Student: The target is a bacterial transglutaminase-like domain-containing protein: MRRLNIAHVTEYWYPTPVTLLPHRLRIRPLESHSLRIESSTLEISPANSVRWYQDVLGNSVAQVNFNEMSSSLRVLSEVIISVYEDPPLEFLLENFASNCPFDYAIDEQPDLAPFQQSVYPSDRAMLHGWLGRLGLLRRPIETFTLLLQLNCEIANNFSYQIREEEGVQSPAQTLSLNSGSCRDFAALFIEACRYMGLASRFVSGYLHMADNEAGNATTHAWAEVYLPGPGWKGFDPTSGLITGNQHIPVAVARHPEAVPPVSGSFVGPAGQRPALTVSVRVSQLGALP

The starting minibinder is: MKFKDIIEARLLELPDGRYYILVTIRAEDGSIYQILILTLFNSKLDDEEIFEIAKEFIEEHFR

Predicted complex (target, then binder):
Amino acid sequence: MRRLNIAHVTEYWYPTPVTLLPHRLRIRPLESHSLRIESSTLEISPANSVRWYQDVLGNSVAQVNFNEMSSSLRVLSEVIISVYEDPPLEFLLENFASNCPFDYAIDEQPDLAPFQQSVYPSDRAMLHGWLGRLGLLRRPIETFTLLLQLNCEIANNFSYQIREEEGVQSPAQTLSLNSGSCRDFAALFIEACRYMGLASRFVSGYLHMADNEAGNATTHAWAEVYLPGPGWKGFDPTSGLITGNQHIPVAVARHPEAVPPVSGSFVGPAGQRPALTVSVRVSQLGALP
Amino acid sequence: MKFKDIIEARLLELPDGRYYILVTIRAEDGSIYQILILTLFNSKLDDEEIFEIAKEFIEEHFR
Repeated sequence: MRRLNIAHVTEYWYPTPVTLLPHRLRIRPLESHSLRIESSTLEISPANSVRWYQDVLGNSVAQVNFNEMSSSLRVLSEVIISVYEDPPLEFLLENFASNCPFDYAIDEQPDLAPFQQSVYPSDRAMLHGWLGRLGLLRRPIETFTLLLQLNCEIANNFSYQIREEEGVQSPAQTLSLNSGSCRDFAALFIEACRYMGLASRFVSGYLHMADNEAGNATTHAWAEVYLPGPGWKGFDPTSGLITGNQHIPVAVARHPEAVPPVSGSFVGPAGQRPALTVSVRVSQLGALP
Repeated sequence: MKFKDIIEARLLELPDGRYYILVTIRAEDGSIYQILILTLFNSKLDDEEIFEIAKEFIEEHFR
């Protein structure tokens, strides 16, 4: 068990004061058998009120309503978590799923169907051509081979870019540009999995660099695939690796654009473009006495 | 689940030249499973090394 402090600051600056419409924050980590929240503080300026709710997928969402016009918006989240190691056999795959194609269990199919359904149906031809060139459309194909090769192919053969633009590139845009951010690579991975019949979902969260005592971290996005036996398992197409204890999940979604850490709009003079900064730091704490 | 034997242990090569070990096992009830050992190797292992790693992993986690 490790205790971690996560400090996340998001700031916007507007050239002139604006009216901030309601914002939604997805910044509280998902609790599970491997992750517990010990404490959480949330500081927001300008003057506001906050209402928490749980969305249809069980994510914690803070809705923020503002009381006054402002030239800035600041969100400071500080969370202390306990992280537990998963069992070594978490990738114990049921035999019927050793090769694609396979069918999910009949009693799970209704719950998985939304995660098998395409978000980008117009991109299907381009996905087919790409996956075919990679040899990933052959059948039967070993399920682990398929997933690990797809994950590694995206990490190794697409140019990673930090993108400040709002939204997520479609799979076709990422394929055409041969580049993207973490959320763009996750969206491509997920849509490819869905094209091939696998249930997959988008994860928003934090990535902590455990080999680095400087406490460097980022907001991050990756994919999960539902595997018979182990359940939802994470693949990070930015690194080409399976997710580990440095990945801190915050929100899950069917649609890649559904779970930005901070979302909302404003009313102000036409053509205003705010400056945005995001800083995340993760530090390891001592055990409780 | 109670482990009976190892059916197969082999390398799974990634496009970047790194490897995982993939193990196929049989449980005492006849069920068959695949296990991906999450250790990532930078070079090929011979068949004896692969089997020994797989055997040690299974013996540690299936008792």

Where do they meet?

Tutor: Every structure and outcome here is computed, not measured. Binder strand 3 pairs with the target backbone around Leu93, the binder's sheet covers helical Phe144 and Leu148, and its helix meets Pro88 and Leu89. Residues we number 63 or below are the binder's; the rest are the target's.

Student: What about Leu14Pro, Leu38Tyr and Phe57Met? The originals touch Leu148, Phe91 and Pro88/Leu89, respectively.

Tutor: This variant ranks far below the start, our reference, and cannot be placed reliably. Proline may disrupt strand 1, though its effect isn't isolated.

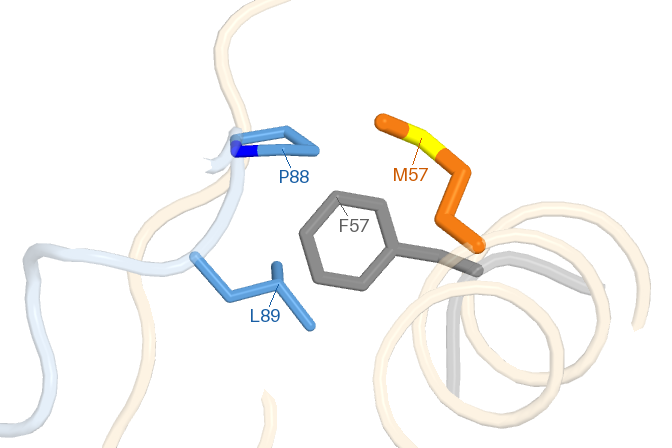
Phe57Met near Pro88 and Leu89, with the old side chain gray, the new orange and target residues blue. Throughout, dashed lines are the polar contacts of just the one model drawn; some don't hold up in repeat predictions, and the text doesn't count them.

Student: And Ala27Phe, Tyr33Phe, Phe57Arg and His61Arg? Ala27 has no lasting contact, Tyr33 touches Leu92 and Glu94, and the others meet Pro88 and Leu89.

Tutor: It ranks higher and becomes the reference. Phe33 adds Leu93, Phe27 stays off the interface, and both arginines graze Glu90. Complementary charge may help.

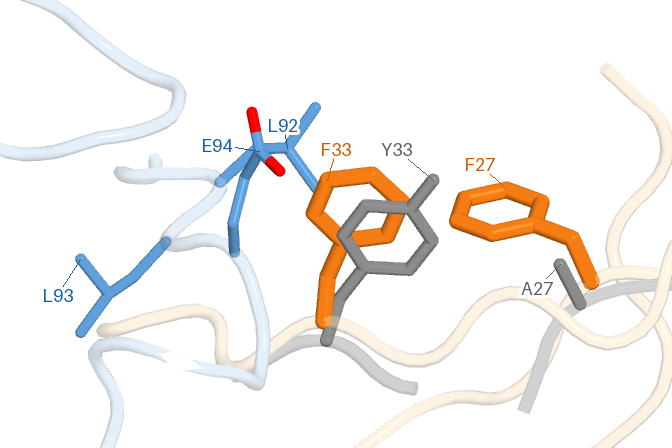
Tyr33Phe and Ala27Phe, with Leu92, Leu93 and Glu94.

Student: Arg10Tyr, Leu22Met, Ile25Val and Leu36Ile? Arg10 salt-bridges Glu142, both leucines touch Phe144, Leu36 also meets Leu148, and Ile25 has no stable partner.

Tutor: The prediction puts it far behind. Tyr10 hydrogen-bonds to Glu142, Met22 keeps Phe144, and Ile36 trades Leu148 for Phe91. Losing the charge pair and shifting the packing could both cost.

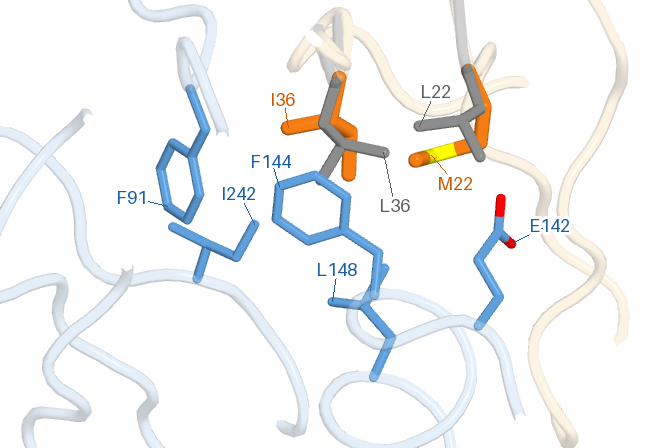
Leu36Ile and Leu22Met, with Phe91, Phe144 and Leu148.

Student: Asp16Asn, Gln34Thr and Ile35Val? Asp16 touches Cys152, Gln34 hydrogen-bonds to Leu93 and Glu142, and Ile35 meets Glu90 and Leu92.

Tutor: They are predicted to impair binding. Thr34 keeps the backbone bond but loses Glu142, Val35 makes only faint contacts, and Leu12 leaves Phe144 and Leu148. Shorter side chains may loosen the fit.

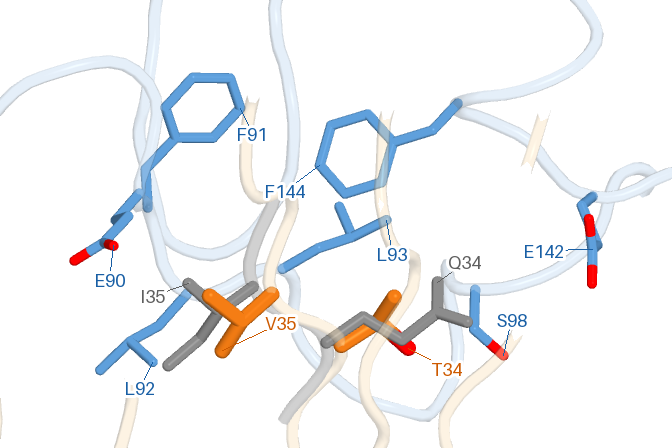
Gln34Thr and Ile35Val, with Leu92, Leu93 and Glu142.

Student: Arg10Glu, Leu12Tyr, Leu36Lys and Arg57Val? The arginines face Glu142 and Glu90; both leucines cover Phe144 and Leu148.

Tutor: It ranks far lower, with no dependable binding mode. Glu10 probably repels Glu142, and Lys36 would bury a charge among hydrophobic residues.

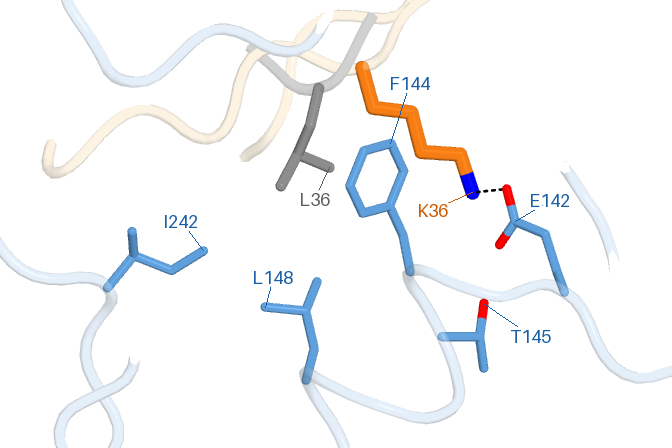
Leu36Lys, with Phe144, Leu148 and Ile242.

Student: How about Pro15Trp with Ile35Val? Loop residue Pro15 touches Gln149 and Cys152; Ile35 meets Glu90 and Leu92.

Tutor: This pair comes out ahead in the prediction and is carried forward. Trp15 spans Leu134, Leu136, Gln149 and Glu153, and both it and Glu13 gain backbone hydrogen bonds to Gln149. Val35 touches Leu89 and Leu92. The broad indole plausibly buries surface beyond proline's reach.

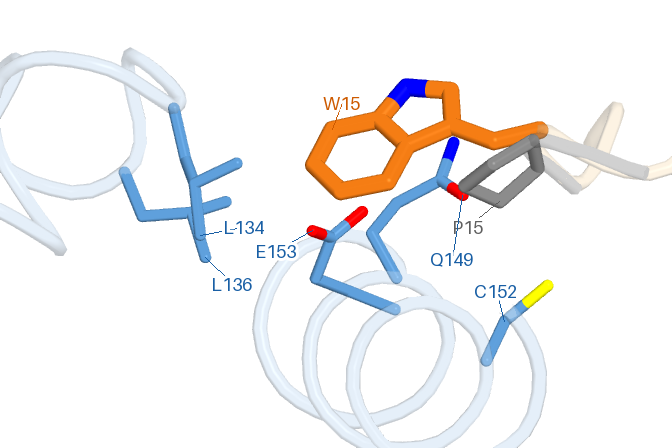
Pro15Trp, with Leu134, Leu136, Gln149 and Glu153.

Student: Trp15Ala, Ile32Leu, Phe33Tyr and Arg57Phe? Trp15 holds that patch, Ile32 meets Asn95, Phe33 covers Leu92 through Glu94, and Arg57 now grazes Leu89.

Tutor: Predicted binding is greatly impaired. Leu32 and Tyr33 preserve their contacts, but Ala15 only brushes Cys152 and Asn156, and Glu13 loses its bond. The missing indole is the likeliest cause.

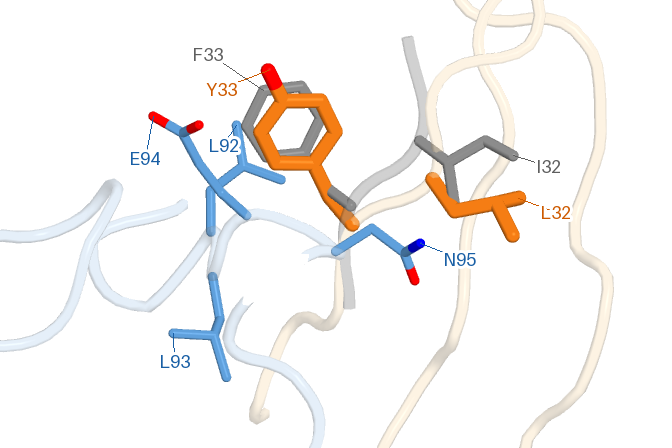
Phe33Tyr and Ile32Leu, with Leu92 through Asn95.

Student: Suppose Trp15Pro, Arg57Phe and Arg61His restore starting residues at the Leu134 patch and beside Leu89?

Tutor: That ranks lower. Phe57 and His61 regain Pro88, but Pro15 misses Leu134 and Leu136. Reduced coverage or lost positive charge could explain it.

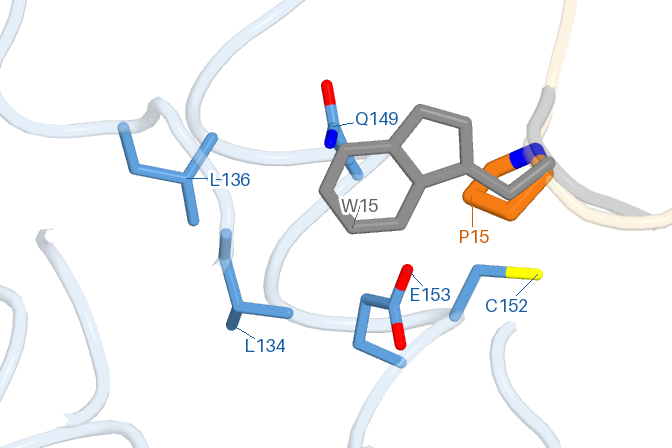
Trp15Pro, with Leu134, Leu136 and Gln149.

Student: Arg10Gln, Tyr20Phe and Gln34Ile? Arg10 and Gln34 engage Glu142, while Tyr20, on strand 2, touches Leu148.

Tutor: The variant falls behind in the prediction. Phe20 keeps Leu148, Gln10 makes only a neutral hydrogen bond to Glu142, and Ile34 cannot make one. Weaker pairing with that carboxylate seems responsible.

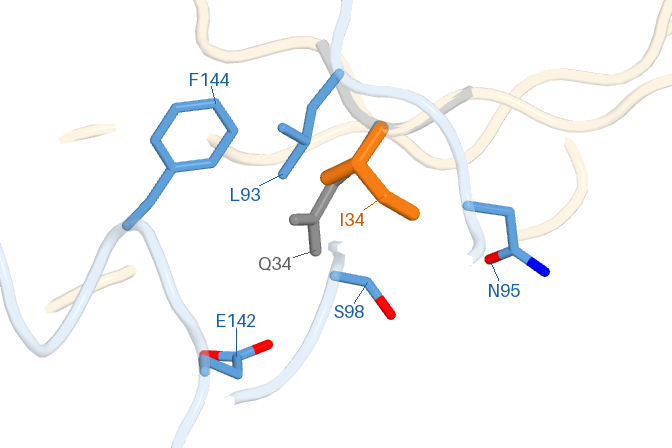
Gln34Ile, with Leu93, Ser98, Glu142 and Phe144.

Student: Glu13Asp, Ile32Thr, Leu40Arg and Arg61His? Their current partners are Gln149, Asn95, Leu241 (faintly) and Leu89.

Tutor: Together they rank lower. Thr32 adds a hydrogen bond to Asn95 and Arg40 rests against Leu241, yet Trp15 loses its Gln149 bond and Phe62 leaves Leu92. Those indirect losses may outweigh the gains.

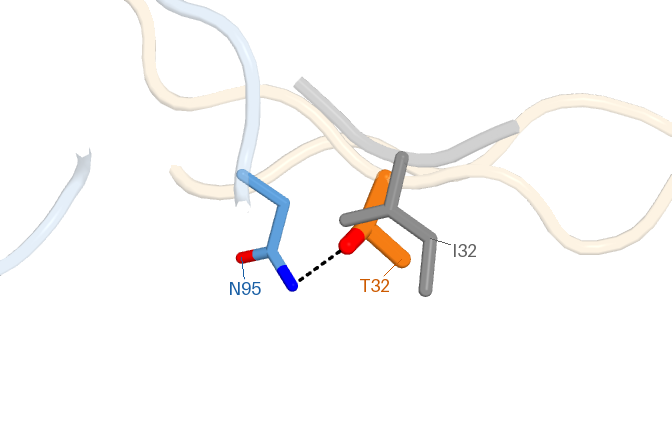
Ile32Thr beside Asn95.

Student: Trp15Ser, Arg18Tyr and Leu38Asn? Trp15 covers its patch, Arg18 skims Gly240 and Leu241, and Leu38 touches Phe91.

Tutor: It comes out far behind in the prediction. Ser15 hydrogen-bonds to Asn156, Tyr18 has no lasting contact, and Asn38 trades Phe91 for Leu89. Small polar groups apparently cannot replace the hydrophobic packing.

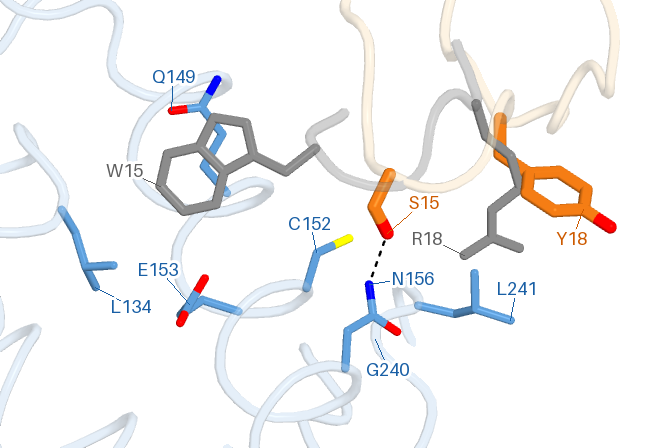
Trp15Ser and Arg18Tyr, with Leu134, Asn156 and Leu241.

Student: Trp15Pro, Phe33Tyr and Gln34Ser, where the partners include Leu134, Leu92 and Glu142, respectively?

Tutor: These are predicted to impair binding. Tyr33 keeps the same contacts, but Pro15 covers less and Ser34 falls short of Glu142; either loss could matter.

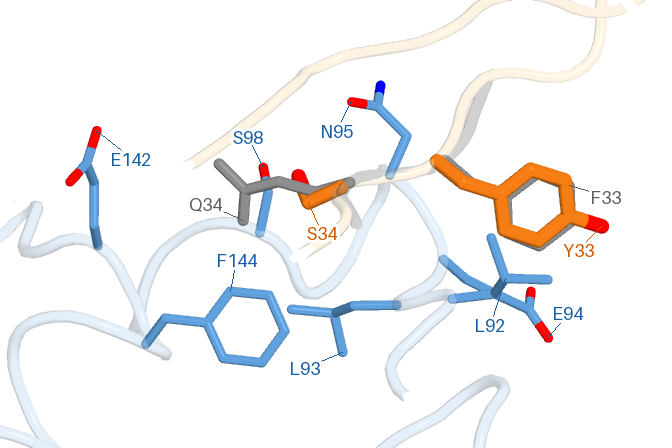
Gln34Ser and Phe33Tyr, with Leu92, Leu93 and Glu142.

Student: And Trp15Pro with Tyr20Phe and Gln34Thr, at the Leu134, Leu148 and Glu142 contacts?

Tutor: This ranks lower too. Phe20 retains Leu148, and Thr34 hydrogen-bonds to Ser98 instead of Glu142. That new bond seemingly fails to offset the losses, including the indole.

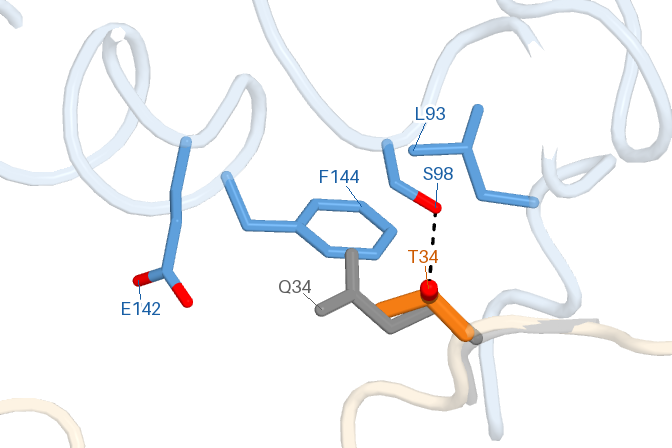
Gln34Thr, with Ser98, Glu142 and Phe144.

Student: Leu36Phe, Ile37Arg, Arg57Glu and Arg61Gln? Leu36 sits against Phe144 and Leu148, the others by Leu89.

Tutor: It ranks far lower, and no trustworthy complex emerges. Phe36 may be too bulky, Arg37 may spoil hydrophobic packing, and Glu57 could repel Glu90.

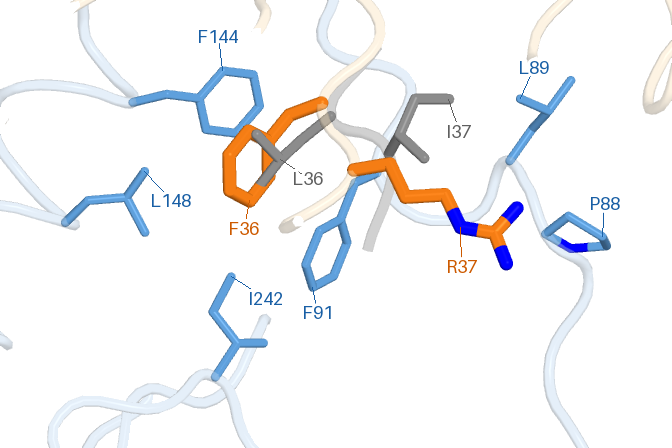
Leu36Phe and Ile37Arg, with Leu89, Phe144 and Leu148.

Student: Ile32Lys, Phe33Ile and Ile50Val? Ile32 bonds to Asn95's backbone, Phe33 covers Leu92 through Glu94, and helical Ile50 has no stable partner.

Tutor: They are predicted to improve binding, giving a new reference. Lys32 touches Asn95 without that bond, Ile33 keeps only Leu92, and Gln34 loses Glu142. However, Leu38 gains a backbone bond to Leu89, and Arg61 reaches Leu92. The local contacts don't explain the gain; perhaps the strand settles better overall.

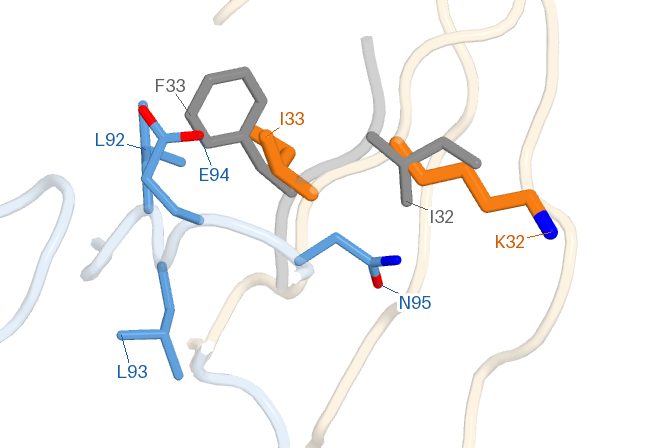
Phe33Ile and Ile32Lys, with Leu92 through Asn95.

Student: Trp15Pro, Asp16Asn and Lys32Ile? Trp15 holds its patch, Asp16 touches Cys152 and hydrogen-bonds to Asn156, and Lys32 meets Asn95.

Tutor: The variant ranks lower. Ile32 keeps Asn95, but Pro15 loses Leu134 and Leu136, Asn16 only skims its partners, and Glu13's bond disappears. A looser loop is the probable reason.

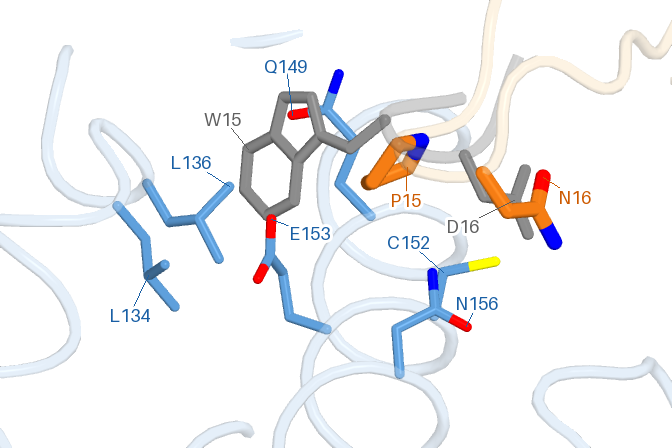
Trp15Pro and Asp16Asn, with Leu134, Cys152 and Asn156.

Student: Which design leads overall?

Tutor: The one carrying Pro15Trp, Ala27Phe, Ile32Lys, Tyr33Ile, Ile35Val, Ile50Val, Phe57Arg and His61Arg. It ranks far above the start, with a confidently predicted interface: MKFKDIIEARLLELWDGRYYILVTIRFEDGSKIQVLILTLFNSKLDDEEVFEIAKERIEERFR

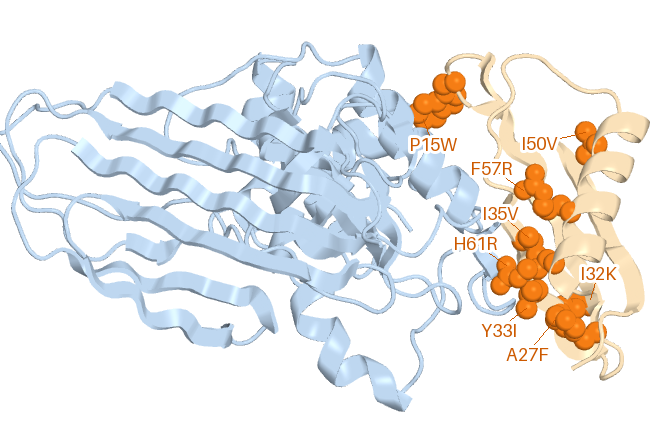
The final complex, with the target pale blue, the binder pale orange and changed side chains as orange spheres.

Student: What does this target want from a binder?

Tutor: Mutations always come in groups here, so individual preferences are inferences. The predictions favor a hydrophobic center, with Leu12, Leu14, Tyr20, Leu22 and Leu36 over Phe144 and Leu148, and Leu38 on Phe91. Backbone bonds from Gln34, Leu36 and Leu38 pair with Leu93, Phe91 and Leu89, while aliphatic residues at 33 and 35 cover Leu92.

Around that center, they favor a large aromatic at 15 reaching Leu134 and Leu136, and positive charges facing glutamates: Arg10 with Glu142, and Arg57 and Arg61 with Glu90, all salt bridges in the final model. They disfavor variants that shrink Trp15, remove Arg10's charge, replace Gln34, Leu36 or Leu38, or put proline at 14.